The target is a type II toxin-antitoxin system HicB family antitoxin from Tissierellia bacterium.

Target sequence: MSINYRIEVYGIETDEGREYVAHFPALKGVAGGGISQKEAIESLLENAEYHLTFMKSKGYKIPKEDLFDEPKEYSGRFSVRTTSMVHEYLSRVSAEQGISINAYINNLFHLDMGGTLMLQKAEELKSTFLTALQKRMSSGTLVMSAPYIEGQYYYKLPENKEWEGNKYA

Starting minibinder sequence: MPKYTVVILRADGSPPEPLASVEAEDADEAARKAVEIIRREHPELLEPEPEIFIPPNQSYVLIIAKDGNTIFLMRR

Modelled complex:
């Protein structure tokens, strides 16, 4: 199984010297530790494998891996293949308006973009109104940052629970 | 007796901090001791009944803290 979350490793000073803690910023609720950076990372990957298996078995949502993505650059130039009927239409209507075919097509692009944005705003307003009843978030994933869900796997520790050890006689 | 370092991992992404050291024979005992210390010294971090995750192989201990914070026990 491949685990591709970004890893952060920190040295911490303890009573017994320097120790290291490794964790995933994007995958809360798991960490690794050791006396070297390598050991901390190996510990983290082992613990994370177990933790992810548990989350999957319970149907918990797995956070998206935070891989680095370089921003794409777009020149604004591209080619479109269309029908002769559409080409004739665009040529005729742009000429009737006294503008270039490129200018006319860009107007169509902007109308579509504006319409799409308007529909998104309308949906957000509708959702806000319905959230007087319930809640929703746009474009984002609701990130569960609390490890509460992961912790239910094993057991809750009662405040004053005591266990009975070996008695002695 | 095995030693455990008690470390807090804060949800805001600040660097991990050691909070305490405990000595315990196993992960269950380590978790109980850590909760006791944190309730005494950092009561704002824990709910009244904090959830504790210890995998079956007992390789680590996670204690669920408030506000998305996590307390991690690492064995020396």
């Amino acid at each position: 199984m491949s685990i591709n979350y970004r890893i952060e490793v920190y040295g911490i000073e303890t009573d017994e010297g320097r120790e290291y803690v490794a964790h995933f910023p994007a995958l809360k609720g798991v960490a690794g530790g050791g006396i070297s950076q390598k050991e901390a990372i190996e510990s983290l990957l082992e613990n994370a494998e177990y933790h992810l298996t548990f989350m999957k078995s319970k149907g918990y949502k797995i956070p998206k891996e935070d891989l680095f993505d370089e921003p794409k650059e777009y020149s604004g130039r591209f080619s479109v293949r269309t029908t002769s009927m559409v080409h004739e239409y665009l040529s005729r209507v742009s000429a009737e308006q006294g503008i270039s075919i490129n200018a006319y097509i860009n107007n169509l692009f902007h109308l579509d973009m504006g319409g799409t944005l308007m529909l998104q705003k309308a949906e957000e307003l509708k959702s806000t109104f319905l959230t007087a009843l319930q809640k929703r978030m746009s474009s984002g994933t609701l990130v569960m940052s609390a490890p509460y869900i992961e912790g239910q796997y094993y057991y809750k520790l009662p405040e004053n629970k005591e266990w009975e050890g070996n008695k002695y006689a | 007796m095995p030693k455990y370092t008690v470390v807090i991992l804060r949800a805001d992404g600040s660097p991990p901090e050691p909070l305490a050291s405990v000595e315990a024979e196993d992960a269950d005992e380590a978790a109980r001791k850590a909760v006791e210390i944190i309730r005494r010294e950092h009561p704002e971090l824990l709910e009244p009944e904090p959830e504790i995750f210890i995998p079956p192989n007992q390789s680590y201990v996670l204690i669920i803290a408030k506000d998305g914070n996590t307390i991690f026990l690492m064995r020396r």

All structures and outcomes described here were computational predictions, and none was tested by experiment.

## Round 1: Positions 54, 55 and 76

The binder changes I54→T, P55→T and R76→A together left predicted binding about level with the starting design, which remained the parent sequence. Of these loop residues, position 54 had only grazed the target, and T55 kept the proline's packing against target Y50. R76 had formed salt bridges with target E16 and E19, whereas alanine only packed on E16. The pose shifted and contacts formed elsewhere, which may have offset the lost charge pairing.

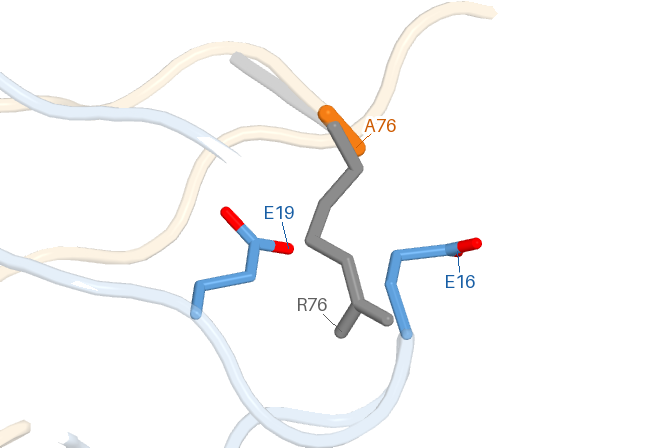
R76→A near target E16 and E19, with the old binder laid onto the new pose, the old side chain gray, the new one orange and target residues blue. The close-ups each come from a single predicted structure, whose polar contacts are dashed; the discussion ignores those that don't recur across predictions.

## Round 2: Position 62

The binder with L62→F was expected to bind more avidly than the parent sequence, and replaced it. In the binder's third strand, leucine had packed on target G29 and V30, while phenylalanine lay against V30, A31 and N47. The larger ring probably filled the space between this target loop and the neighbouring helix more fully. As the pose adjusted, binder Y60 gained hydrogen bonds to target S43 and the G33 backbone.

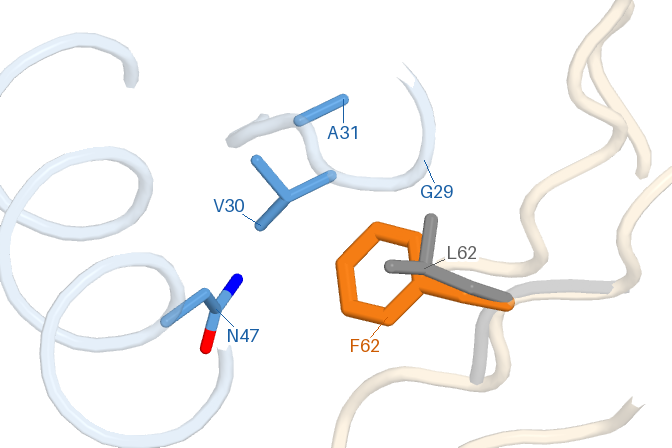
L62→F near target G29, V30, A31 and N47, with the old binder laid onto the new pose.

## Round 3: Positions 5 and 16

The variant carrying T5→D and P16→V was predicted to bind far less tightly than the parent sequence and was discarded. Binder T5, in the first strand, had packed on target T14, and the loop residue P16 on target Y10 and V21. The variant could not be placed reliably on the target. Aspartate near an acidic stretch of the target, or the loss of a loop-stiffening proline, could each have been responsible.

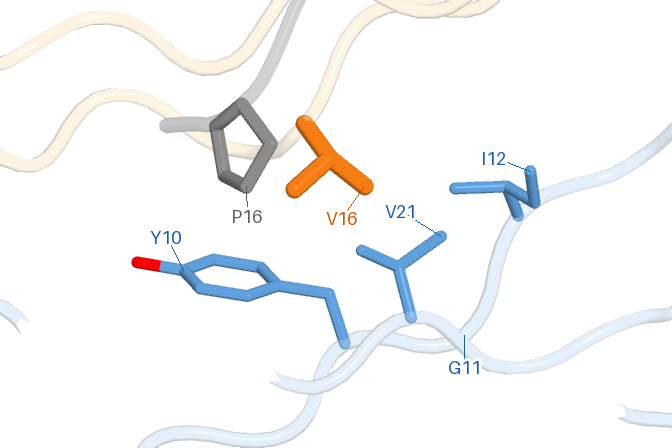
P16→V with target Y10, G11, I12 and V21.

## Round 4: Positions 21 and 49

In the model, S21→Y with E49→K made the binder about as sticky as the parent sequence, which was retained. In the binder's second strand, S21 had hydrogen-bonded to target D15. Tyrosine bonded to the backbone of that residue and packed on both it and target T14, but the added packing brought no evident benefit. Binder position 49, in a loop, made no lasting contact with either charge.

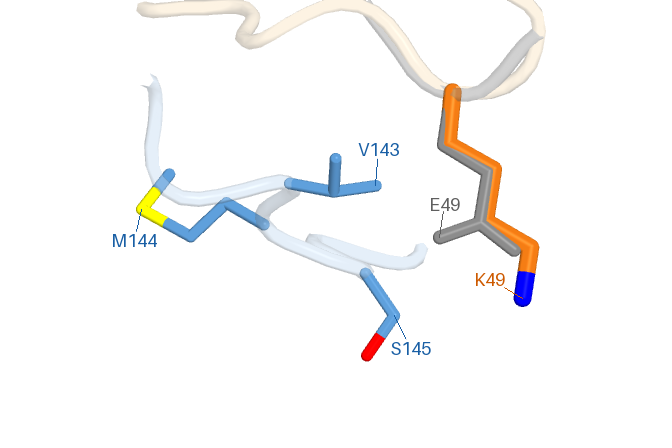
E49→K near target V143, M144 and S145, with the old binder laid onto the new pose.

## Round 5: Positions 15 and 49

Against the parent sequence, P15→M with E49→F gave far worse predicted binding, and neither change was kept. Binder P15 had rested on target Y10, while E49 had no stable partner. No reliable pose emerged for the variant. Proline stacks well on aromatic rings and restrains the backbone, so its loss was a plausible cause, although the new phenylalanine could not be excluded.

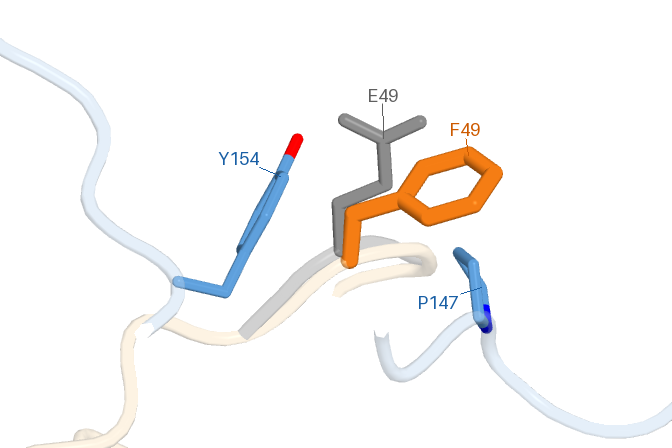
E49→F near target P147 and Y154, with the variant laid onto the earlier design's pose.

## Round 6: Position 39

The binder with R39→K was expected to bind less avidly than the parent sequence and was set aside. In this comparison, neither residue at this position in the binder's helix held a steady contact with the target. The pose moved and binder N57 gained a hydrogen bond to target E46, but the contacts did not explain the decline.

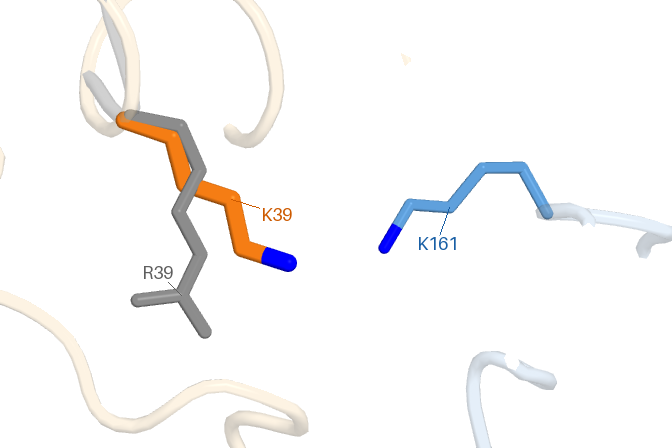
R39→K near target K161, with the old binder laid onto the new pose.

## Round 7: Positions 18 and 49

With P18→A and E49→D, the modelled complex was less tight than that of the parent sequence, and both changes were dropped. Binder P18, in the second strand, had brushed target I12, E13 and T14, whereas alanine brushed only E13. Binder D49 gained packing on target K156. These small differences offered little explanation, though removing another proline may have loosened this part of the binder.

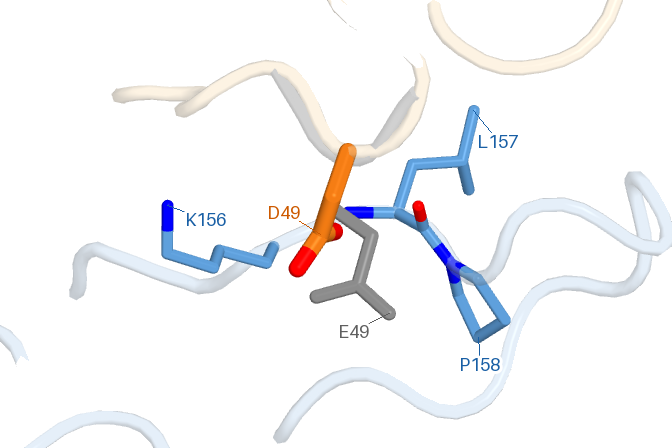
E49→D near target K156, L157 and P158, with the old binder laid onto the new pose.

## Round 8: Positions 57 and 60

Together, N57→Q and Y60→F made the binder stickier in the prediction, and the variant became the parent sequence. The binder's loop residue N57 had scarcely reached target E46. Glutamine, one methylene longer, hydrogen-bonded to E46 and packed on both it and target Y50.

In the binder's third strand, F60 gave up the tyrosine's hydrogen bonds to target G33 and S43, but kept its packing on S43 and N47 and also lay on G32 and G33. Glycines leave a strand's backbone exposed, offering a flat surface suited to an aromatic ring. Either change, or both, could have produced the gain.

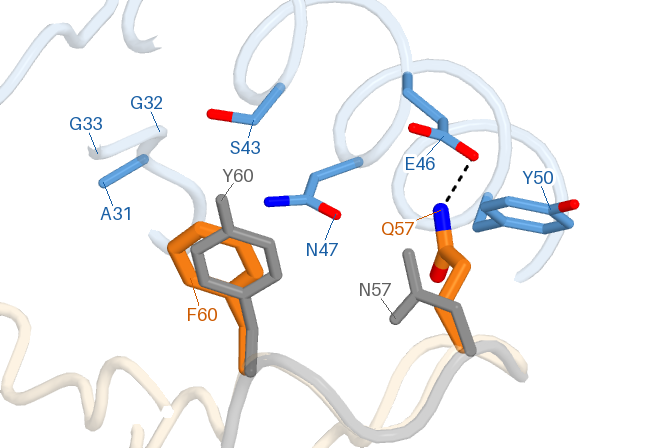
Y60→F and N57→Q with target A31, G32, G33, S43, E46, N47 and Y50.

## Round 9: Positions 52 and 62

Predicted binding with I52→T and F62→R was far worse than with the parent sequence, which was retained. The binder's loop position 52 had no steady contact before or after. R62 packed on target G29 and bonded to its backbone, abandoning the ring's contacts with V30, A31 and N47. In the shifted pose, binder Q57 also lost its bond to target E46. A flexible, charged side chain was probably a poor substitute at this largely nonpolar site, although its effect was not isolated.

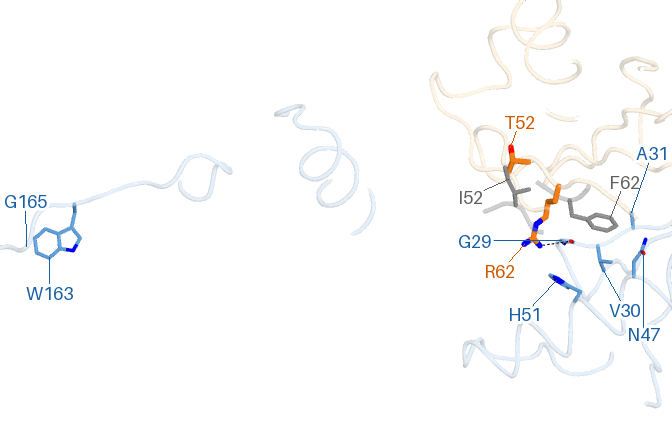
F62→R and I52→T with target G29, V30, A31, N47, H51, W163 and G165.

## Round 10: Positions 50, 56 and 70

The binder with P50→I, P56→L and T70→D was expected to bind far less avidly than the parent sequence and was not carried forward. In the binder's loop, I50 gained packing and a backbone hydrogen bond with target L157, while position 56 exchanged its packing on target Y50 for a backbone bond to G151. In the fourth strand, D70 kept the threonine's bond to the target G29 backbone, lost its packing there and formed a salt bridge with target K28.

Meanwhile, binder F53 lost contact with target Y50, Q57 lost its bond to E46, and F60 left G32. Removing both prolines may have reshaped the loop, costing more along the target helix than the new bonds returned.

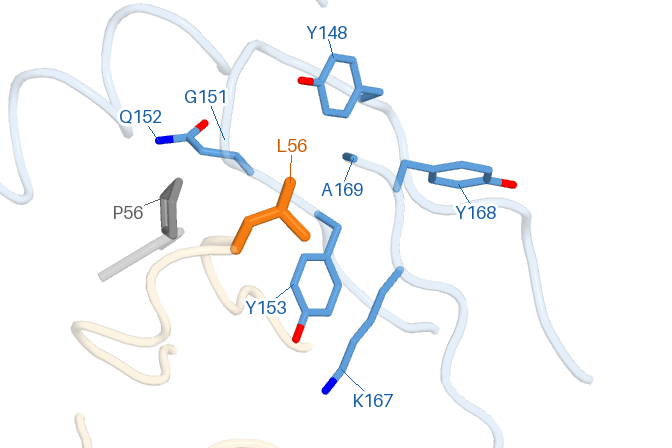
P56→L near target Y148, G151, Q152 and Y153, with the old binder laid onto the new pose.

## Round 11: Positions 53 and 62

The complex with F53→Y and F62→N was predicted to be far less tight, so the parent sequence stood. The binder's loop residue F53 had packed on target Y50 and H51, whereas tyrosine packed on target F54. N62 bonded to the target G29 backbone but lost the ring's packing. As with arginine, a polar contact had replaced a broad nonpolar one, though the change at position 53 may also have contributed.

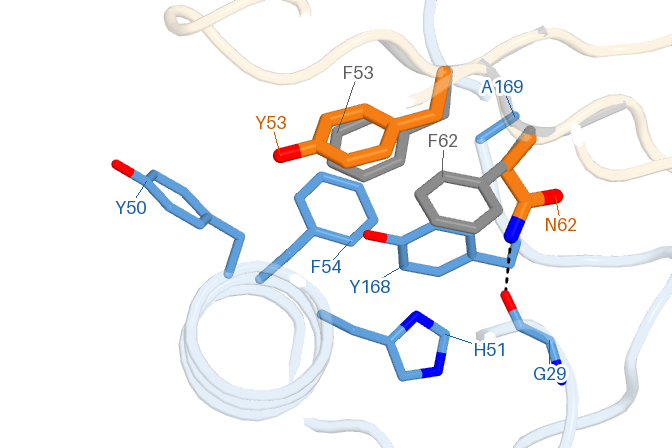
F53→Y and F62→N near target G29, Y50, H51 and F54, with the old binder laid onto the new pose.

## Round 12: Position 49

On its own, E49→K left the modelled binder no more or less sticky than the parent sequence and was not adopted. Neither side chain engaged the target steadily, although binder F53 slipped off target Y50 as the pose moved. In agreement with round 4, the charge at this loop position appeared to matter little.

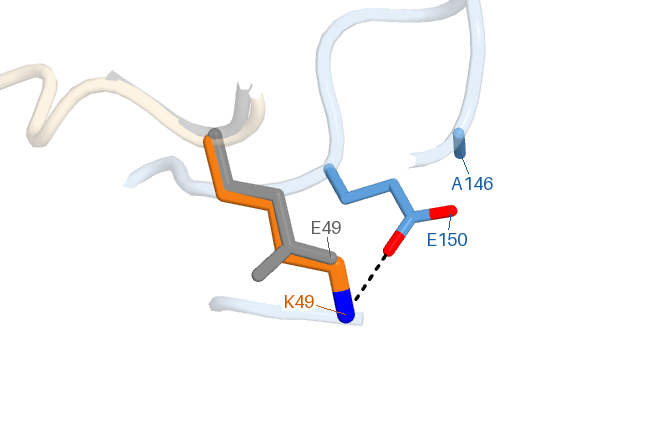
E49→K near target A146 and E150, with the old binder laid onto the new pose.

## Round 13: Positions 16, 52 and 62

Relative to the parent sequence, P16→R, I52→V and F62→E gave far worse predicted binding and were discarded. Binder R16 only grazed target Y10, losing the proline's packing on Y10 and V21. Binder V52, unlike the isoleucine, packed on target Y155 and L157 and made a backbone bond to Y155. Binder E62 left target V30, A31 and N47 to hydrogen-bond with H51. Every polar replacement of F62 had thus accompanied a large predicted loss, though always alongside other changes.

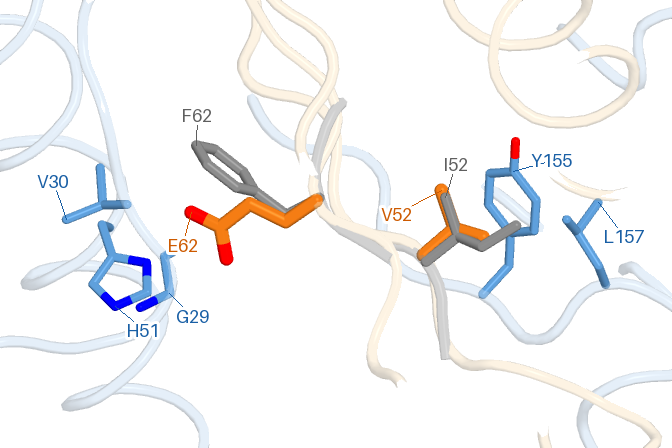
F62→E and I52→V near target G29, V30, H51, Y155 and L157, with the old binder laid onto the new pose.

## Round 14: Positions 31, 58 and 64

The binder with A31→L, Q58→R and I64→R was expected to bind more avidly than the parent sequence, and took its place. Binder positions 31, in the helix, and 58, in a loop, had no steady target contact before or after. In the third strand, I64 had packed on target G29, whereas arginine only brushed target Y60. The pose shifted, with binder K3 gaining packing on target E16 and T5 leaving target T14. The contacts did not account for the gain, which could not be assigned to any one change.

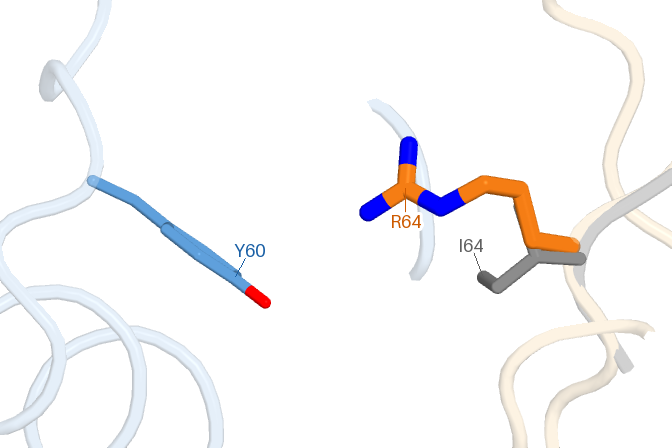
I64→R near target Y60, with the old binder laid onto the new pose.

## Round 15: Positions 21 and 31

The complex with S21→E and L31→I was predicted to be less tight than that of the parent sequence, and neither change was kept. Binder S21 had lightly touched target D15. Glutamate packed on D15 and bonded to its backbone, but brought like charges close together. Binder I31 gained packing on target W163. Repulsion was a plausible cause, consistent with the tolerance of uncharged tyrosine in round 4, although β-branched isoleucine also suits a helix less well than leucine.

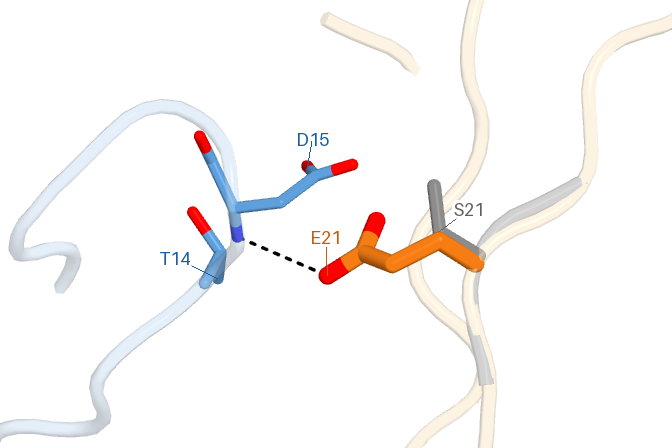
S21→E with target T14 and D15.

## The resulting design and the target's preferences

The best design came from round 14 and carried A31→L, N57→Q, Q58→R, Y60→F, L62→F and I64→R. Its interface was modelled with confidence, and its predicted binding was far better than that of the starting design.

Final sequence: MPKYTVVILRADGSPPEPLASVEAEDADEALRKAVEIIRREHPELLEPEPEIFIPPQRSFVFIRAKDGNTIFLMRR

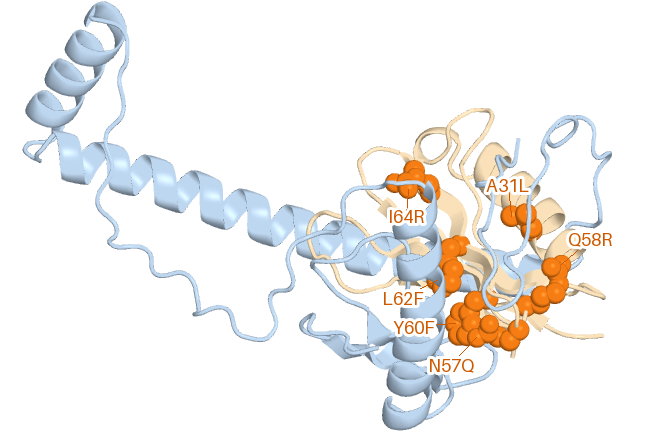
The whole final complex, with the target pale blue, the binder pale orange and the side chains that differ from the start shown as orange spheres.

The predictions favored aromatic packing across the target's V30 to G33 segment and the adjacent helix. Phenylalanine at binder position 62 had the clearest support, as the only isolated change to improve predicted binding. F60 lay beside it, introduced together with Q57, a polar side chain long enough to reach target E46. Binder F53, P55 and P56 covered target N47, Y50 and H51, while P15 and P16 covered target Y10, with P16 also reaching V21.

Binder F72 and M74 extended the nonpolar surface over target V21, A31 and G33, though neither was varied. Binder K3 and R76 supplied positive charge to target E16 and E19, but R76 appeared replaceable in the one combination tried.

The predictions disfavored variants with polar or charged residues at binder position 62, replacements for the prolines at 15, 16 or 56, or an acid beside target D15, although all these lessons came from combined changes. Even the conservative R39→K was unfavorable. Overall, the models favored preserving close ring and proline packing over exchanging it for new hydrogen bonds or salt bridges.